# Nanobody design against an Aeromonadaceae DUF2787 domain-containing protein

Target sequence: MSNRDIALNWQGLSLPVSRQLAVCLTDLLNGHHPAWPQARAVTMNFRDPDYGPESGGFHPVEIRLQRQGNLWSLVYITDFSYVGMGDYAELAKEVDFDFSSQEGLVAYAHVVPLSELGEFYELWEGNFLTYLSLGVYAITVATG

Starting nanobody, numbered sequentially along the chain: EVQLVESGGGLVQAGGSLRLSCVASGITIDRRFMAWYRQPPGNERDWVATIYETFSLYADSVKGRFTVSRDNAKNTLYLQMNSLEPEDTATYYCWDARDQIWGQGTLVTVSS

A model of the two together, with the target as the first chain:
């Protein structure tokens, strides 16, 4: 098992994933690595505990990574929001960047090739990193 | 309480231009996906364009001719339609996917 210098595999990505995001994810993996030395996949959840359909707040984000040899690779980044009104509101995938299938989902419904979402991804990632730096999320990292 | 009201439809000759507006109330249109759809007479509703901030997607049939935009200060979504063709004749609807709310529509008729 590798030491604390976990590396992320960024080669061949269809989206302009920033160095800043890579550093953040690497730090999260390293911070939890001693607890899961045999893990082959992790799922990170970024949750605003005050987010709700009436209260608003920061959308939940889920990021999944999987192990490929000595490297970790992005599997998907998903952003969720409540859809519908009042008592009918349900949490749904608003945006999904799926690196395993090379497909993106936007606006709950539009599936397009991931490579067409570069400009949107930059907007999305910029906002995510800003919210992360503001400390709005409770972060959990789990194997599986 | 969420309302979307479209306007700007009318009769235009082929090759002409129109700009449609969709005024939203009960929500703000920033940082959410908004869309235009159209329903040609006797046909199903077809997706036209989607916008989120400065990001937009277009159906192949309108790409290069239509531009979606917004004015956050007026809480208004726009569809600029250029090089109109008779096949663009339809009722045009504004759509808020998050709240699943349609506007009432505005009719565009393109004569040959």
């Amino acid at each position: 098992m590798s030491n604390r210098d976990i590396a992320l595999n960024w080669q061949g990505l269809s989206l302009p994933v920033s160095r800043q995001l890579a550093v953040c994810l690497t730090d999260l993996l390293n911070g939890h690595h001693p607890a899961w030395p045999q893990a082959r996949a992790v799922t990170m959840n970024f949750r605003d505990p005050d987010y709700g359909p009436e209260s608003g707040g920061f959308h939940p984000v889920e990021i999944r990574l999987q192990r490929q040899g000595n490297l970790w690779s992005l599997v998907y980044i998903t952003d969720f929001s409540y859809v519908g009104m009042g008592d009918y509101a349900e949490l749904a995938k608003e945006v999904d960047f799926d690196f395993s299938s090379q497909e993106g989902l936007v606006a709950y419904a539009h599936v397009v090739p991931l490579s067409e979402l570069g400009e949107f991804y930059e907007l999305w990632e910029g906002n995510f990193l800003t919210y992360l730096s503001l400390g709005v999320y409770a972060i959990t990292v789990a194997t599986g | 309480e969420v309302q979307l009201v479209e306007s700007g439809g009318g009769l235009v000759q082929a090759g002409g231009s129109l700009r449609l507006s969709c005024v939203a109330s009960g929500i703000t249109i920033d940082r959410r996906f908004m869309a235009w759809y159209r329903q040609p007479p006797g046909n199903e509703r077809d997706w036209v364009a989607t916008i989120y901030e400065t990001f937009s997607l277009y159906a192949d049939s309108v790409k290069g001719r239509f531009t979606v935009s917004r004015d956050n200060a007026k809480n208004t979504l726009y569809l600029q339609m250029n090089s109109l063709e008779p096949e663009d004749t339809a009722t045009y609807y504004c759509w808020d996917a998050r709240d699943q709310i349609w506007g009432q529509g505005t009719l565009v008729t393109v004569s040959s």

All structures, and all gains, losses and ties described here, were computed rather than measured.

## Trial 1: Y to W at position 52, F to W at position 55, R to Q at position 98

These replacements increased predicted affinity over the starting nanobody and gave the best design so far. In CDR2, Y52 had contacted only the target's helical F120, whereas W52 also reached L123 and W124. W55 kept the contacts of F55 with target L117 and F120 and added V106 and E119. Nearby, binder E53 gained a hydrogen bond to target N127.

In CDR3, Q98 preserved a backbone hydrogen bond to target G84 but gave up the arginine's salt bridge to E94 and contact with Y108. Wider coverage of a largely hydrophobic surface by the two indole rings plausibly outweighed that loss, although no replacement was tested alone.

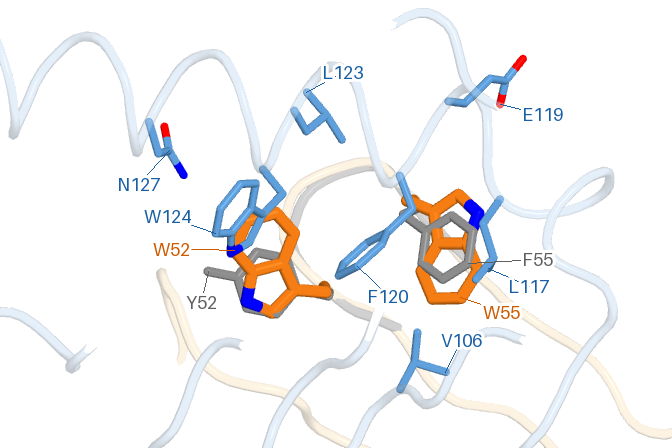
Y to W at position 52 and F to W at position 55 near target F120, L123 and W124, with old side chains gray, new ones orange and target residues blue. Throughout, dashed lines are the polar contacts of just the one model drawn; the discussion ignores those that don't recur across predictions.

## Trial 2: E to F at position 53, D to R at position 99

The pair scored about level with the best design so far and was not adopted. F53 only grazed target L123 and N127, losing the hydrogen bond, and binder W55 lost contact with E119. In CDR3, R99 was as peripheral to target G84 and M85 as D99 had been. Neither acidic side chain appeared essential.

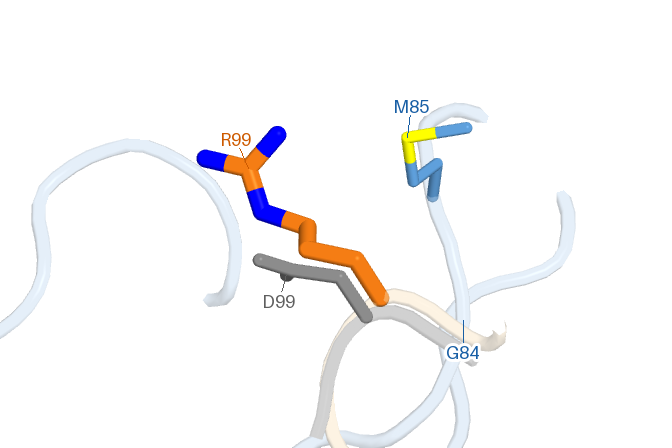
D to R at position 99, with target G84 and M85.

## Trial 3: W to F at positions 52 and 55, D to L at position 99

The calculation disfavored this combination, and it was dropped. F52 no longer reached target W124, and F55 lost V106 and E119. L99 settled against target M85 and binder E53 against L123, but these gains apparently did not compensate for the smaller rings.

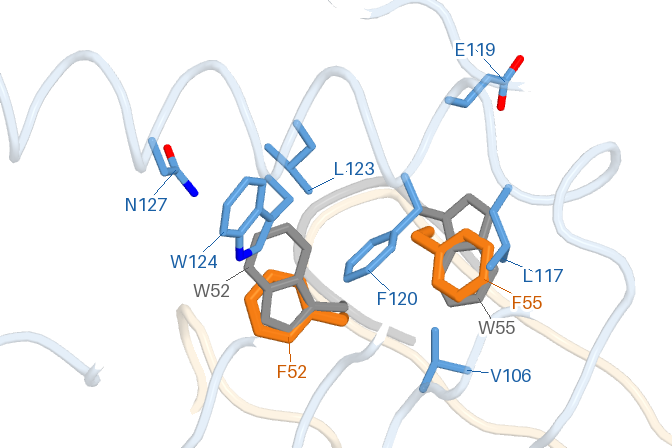
W to F at positions 52 and 55, with target V106, E119, F120 and W124.

## Trial 4: T to Y at position 54, L to Y at position 57, I to L at position 101

This variant scored far below the best design so far and was discarded. It could not be placed reliably on the target, so its contacts were unknown. Previously, CDR2 residue T54 had skimmed target L123, L57 had rested against the strand residues H110 and V112, and CDR3 residue I101 had contacted M85. Crowding by the tyrosines was one possible cause.

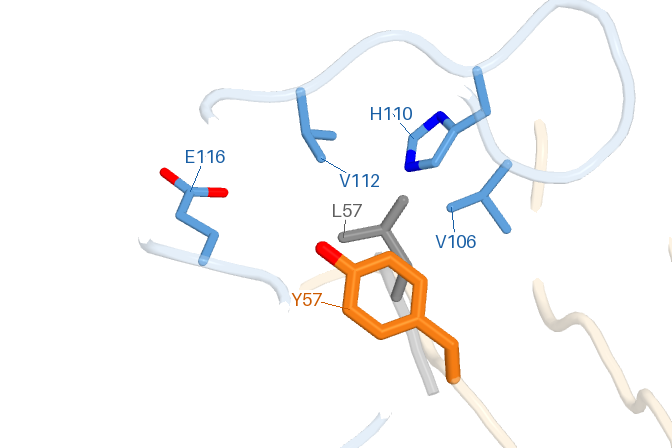
L to Y at position 57, with target H110 and V112.

## Trial 5: S to A at position 56, Q to L at position 100

The model rated this variant more likely to bind, and it became the best design so far. In CDR3, Q100 had only brushed target G84, while L100 lay against both V83 and G84. Pairing leucine with a hydrophobic valine offered a reasonable explanation. CDR2 position 56 made no lasting target contact as either residue, though an indirect contribution could not be excluded.

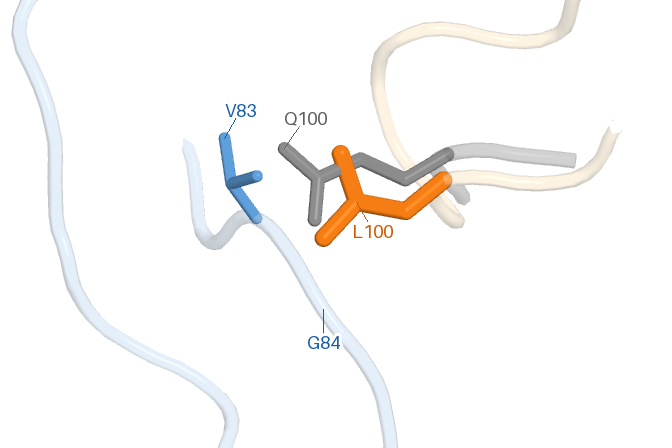
Q to L at position 100, with target V83 and G84.

## Trial 6: R to K at position 31, E to G at position 53, W to F at position 55

Predicted affinity decreased sharply, and the replacements were rejected. K31 in CDR1 lost the arginine's hydrogen bond to target Y131, and G53 lost the bond to N127. F55 again gave up V106 and E119, and binder W52 lost W124. A new contact between binder L57 and target V106 seemed insufficient to offset this broad retreat from the helical surface.

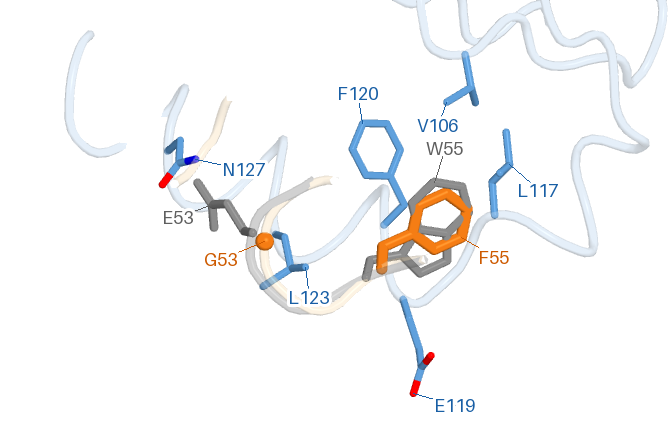
E to G at position 53 and W to F at position 55, with target V106, F120 and N127.

## Trial 7: T to S at positions 50 and 54, L to R at position 57

The calculation strongly disfavored this set, which was not kept. No dependable binding arrangement emerged. CDR2 residue T50 had hydrogen-bonded to target H110, which L57 also contacted. Serine retains a hydroxyl, so a charged arginine beside H110 and hydrophobic V112 was the more obvious suspect, but this remained an inference.

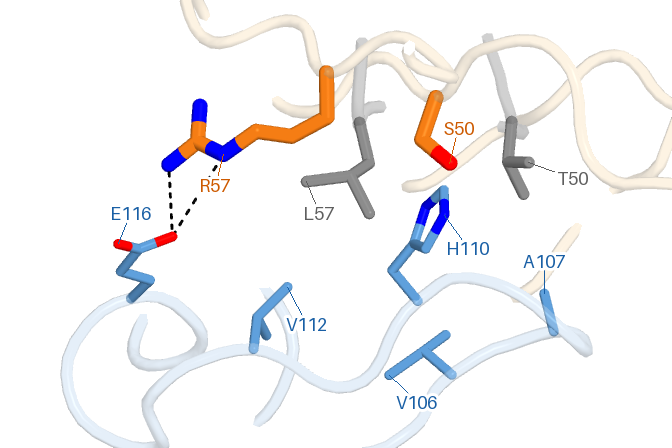
T to S at position 50 and L to R at position 57, with target H110 and V112.

## Trial 8: T to W at position 54, A to V at position 97

This pair scored below the best design so far and was set aside. W54 made firmer contact with target L123 than threonine had, and V97 in CDR3 met the target's loop residue Y108, as alanine had. The contacts did not explain the decline.

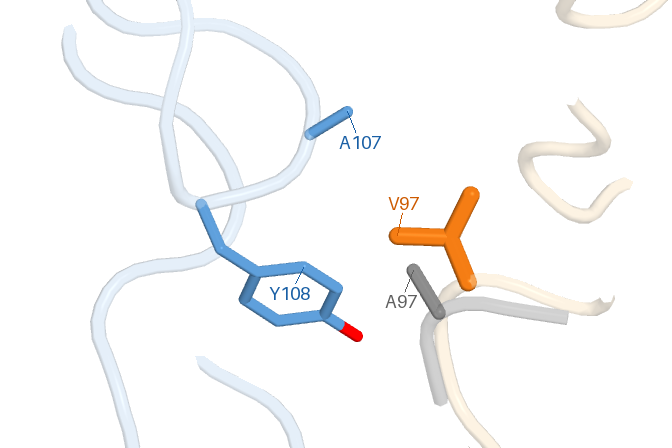
A to V at position 97, with target A107 and Y108.

## Trial 9: E to D at position 53, Q to R at position 98

By the model, this variant was less likely to bind, and it was not retained. The shorter D53 lost the hydrogen bond to target N127, and binder W52 lost W124. R98 kept the backbone bond to G84 without recovering its original salt bridge, so the restored charge had no evident partner.

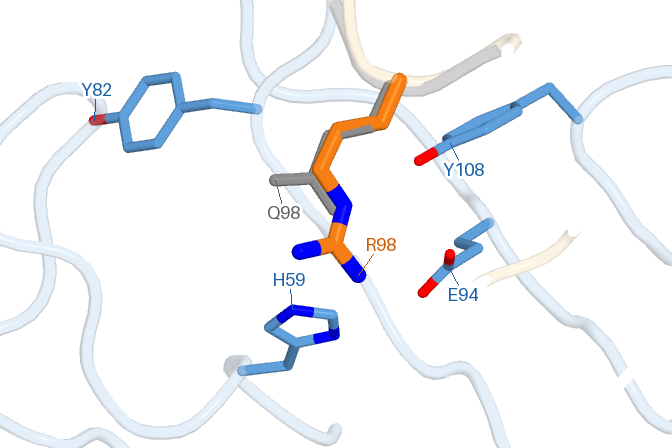
Q to R at position 98, with target Y82, E94 and Y108.

## Trial 10: W to Y at position 52, T to G at position 54, W to F at position 55

Predicted affinity fell steeply, and the variant was discarded. The original aromatic residues again covered less of the target: Y52 missed W124, and F55 missed V106 and E119. Binder E53 gained contact with target L123. G54 remained marginal to L123, but may have made the loop more flexible.

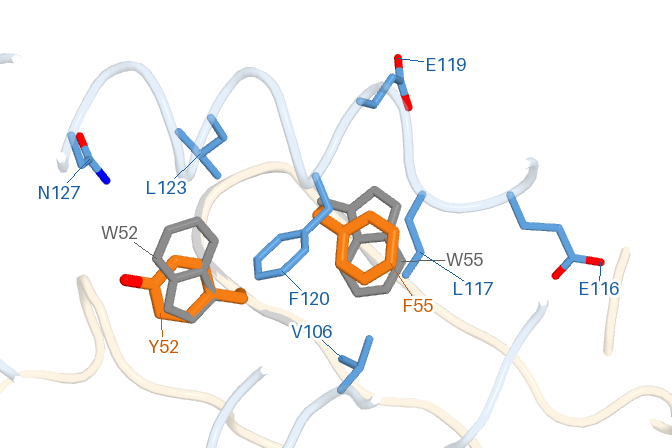
W to Y at position 52 and W to F at position 55, with target V106, F120 and L123.

## Trial 11: E to R at position 53, L to N at position 57, L to D at position 100

These replacements scored far below the best design so far and were dropped. The modelled complex was too uncertain to assign contacts. Beyond reversing the charge near target N127, they put polar groups where leucines had met V112 and V83, which may have removed useful hydrophobic packing.

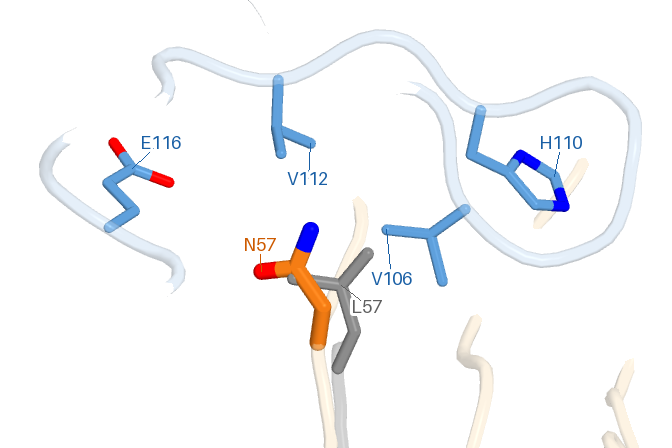
L to N at position 57, with target H110 and V112.

## Trial 12: R to M at position 31, E to D at position 53, L to Y at position 57

The calculation disfavored this variant, leaving the best design so far unchanged. M31 and D53 lost the hydrogen bonds to target Y131 and N127, respectively. Y57 kept contact with V112 but not H110, and binder T50 also lost its bond to H110. The larger ring may have fitted this strand surface poorly.

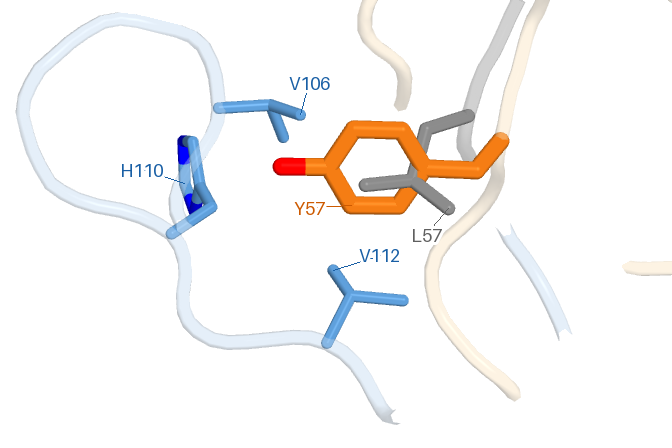
L to Y at position 57, with target V106, H110 and V112.

## Trial 13: W to F at position 55, L to F at position 57

This pair was much less likely to bind, by the model, and was rejected. It yielded no trustworthy placement. F55 had kept a defined interface in earlier variants, suggesting that a rigid ring at position 57, beside target H110 and V112, added to the damage.

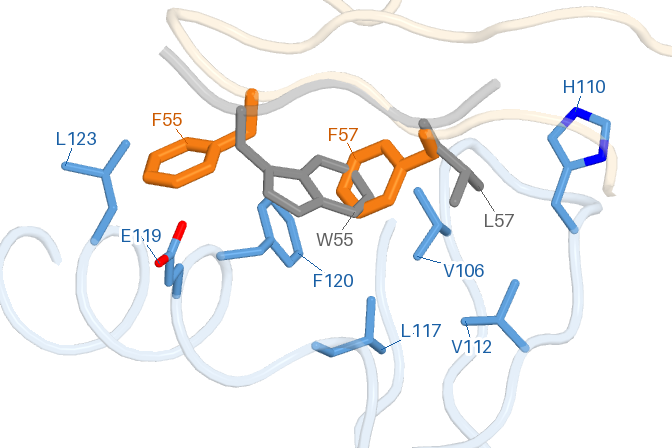
W to F at position 55 and L to F at position 57, with target H110, V112 and F120.

## Trial 14: E to R at position 53, D to H at position 99, L to G at position 100

Predicted affinity decreased, and the set was not adopted. R53 hydrogen-bonded to target N127, as glutamate had, and added both packing and a hydrogen bond to the backbone at L123. H99 moved closer to target M85. G100, however, lost V83 and G84, consistent with the leucine mattering more than these gains.

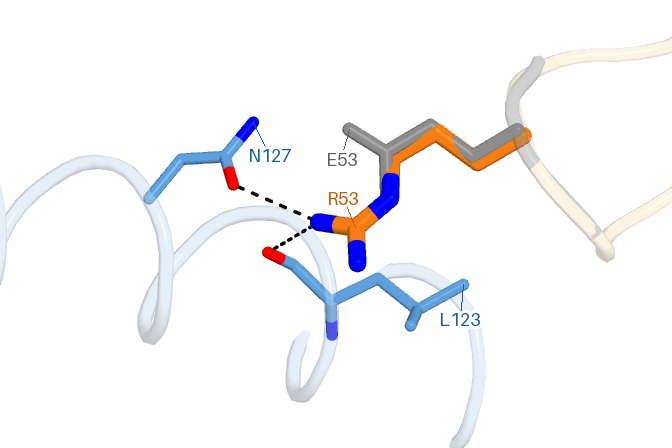
E to R at position 53, with target L123 and N127.

## Trial 15: W to A at position 55, A to L at position 97

The variant scored far below the best design so far and was not kept. A55 still met target E119 and F120 but lost V106 and L117. Binder L57 picked up those two residues and left H110, as though shifting into the vacated space. L97 added target A107 to its Y108 contact, apparently too little to make up for the indole.

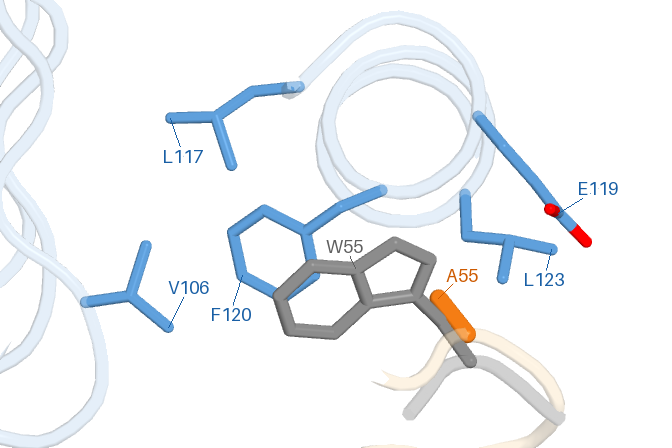
W to A at position 55, with target V106, L117 and F120.

## Trial 16: R to Y at position 31, M to L at position 34, D to L at position 99

The calculation favored these replacements, and they were carried into the best design so far. Y31 exchanged the arginine's hydrogen bond to target Y131 for packing against N127, while binder E53 lost its bond to N127. CDR1 position 34 stayed out of steady target contact, and L99, like D99, only skirted G84 and M85. The contacts did not clearly explain the gain, but suggested that both hydrogen bonds were dispensable.

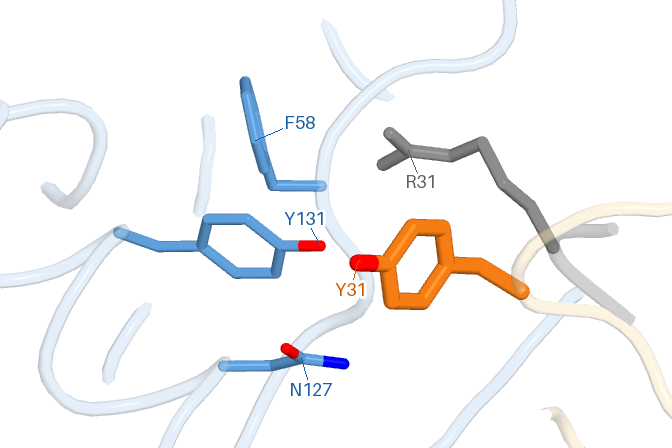
R to Y at position 31, with target N127 and Y131.

## Trial 17: W to H at position 55, L to Q at position 99, L to F at position 100

Predicted affinity dropped markedly, and the variant was discarded. Its position on the target was unresolved. The smaller, more polar histidine probably suited target V106, L117 and F120 poorly, although effects of Q99 near M85 or F100 near V83 could not be separated.

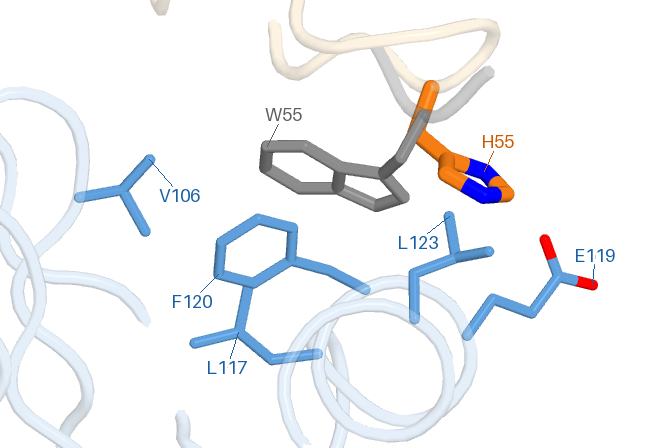
W to H at position 55, with target V106, L117 and F120.

## Trial 18: T to I at position 54, W to I at position 55, Q to Y at position 98

The model rated this set far less likely to bind, and it was rejected. No credible complex was obtained. Isoleucine is hydrophobic but probably could not span the surface from target V106 to F120 as W55 had. I54 near L123, or Y98 at the backbone bond to G84, may also have contributed.

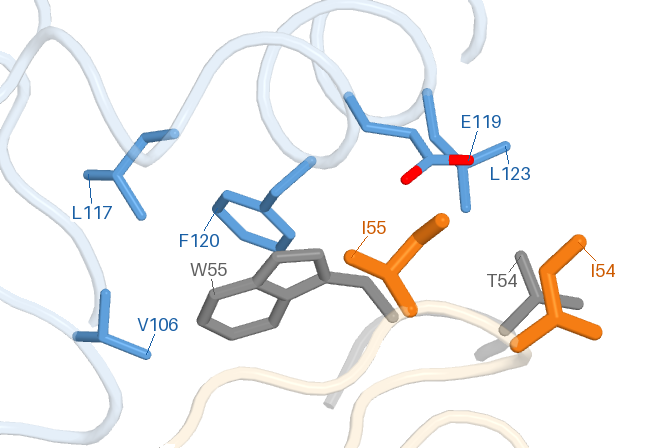
T to I at position 54 and W to I at position 55, with target V106, F120 and L123.

## Final design and target preferences

The best design overall came from trial 16 and combined the replacements of trials 1, 5 and 16. It scored far above the starting nanobody, with a confidently predicted interface.

Final sequence: EVQLVESGGGLVQAGGSLRLSCVASGITIDYRFLAWYRQPPGNERDWVATIWETWALYADSVKGRFTVSRDNAKNTLYLQMNSLEPEDTATYYCWDAQLLIWGQGTLVTVSS

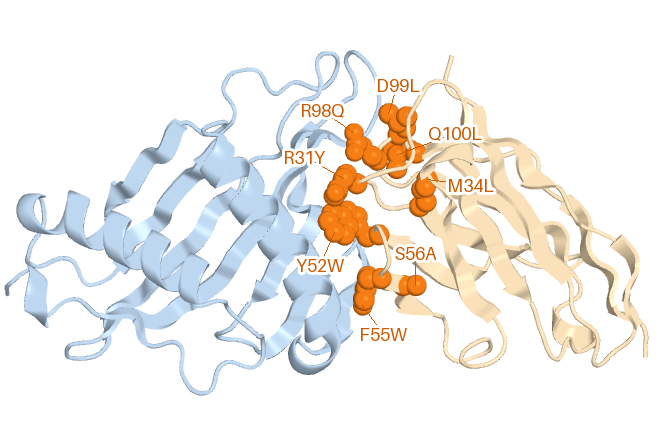
The final complex, with the target pale blue, the binder pale orange and side chains differing from the start as orange spheres.

The predictions favored large aromatic side chains against the target's hydrophobic helical surface. Binder W52 covered F120, L123 and W124, and W55 bridged V106, L117, E119 and F120. Binder F33, never varied, contacted E94, V95, V106, A107 and F120. At target H110, framework W47 and T50 supplied hydrogen bonds, while L57 provided moderate aliphatic bulk against H110 and V112.

In CDR3, the favored design placed a small A97 against target Y108, a backbone hydrogen bond from Q98 to G84, and hydrophobic L100 and I101 against V83 and M85. Binder positions 31, 53 and 99 appeared more tolerant, and the salt bridge to target E94 was not required.

The calculations argued against smaller residues at binder positions 52 and 55, aromatic or polar residues at 57, added bulk at 54 or 97, and loss of leucine at 100. Because every trial combined replacements, these preferences were inferred from patterns, with W55 and L57 the most consistently supported.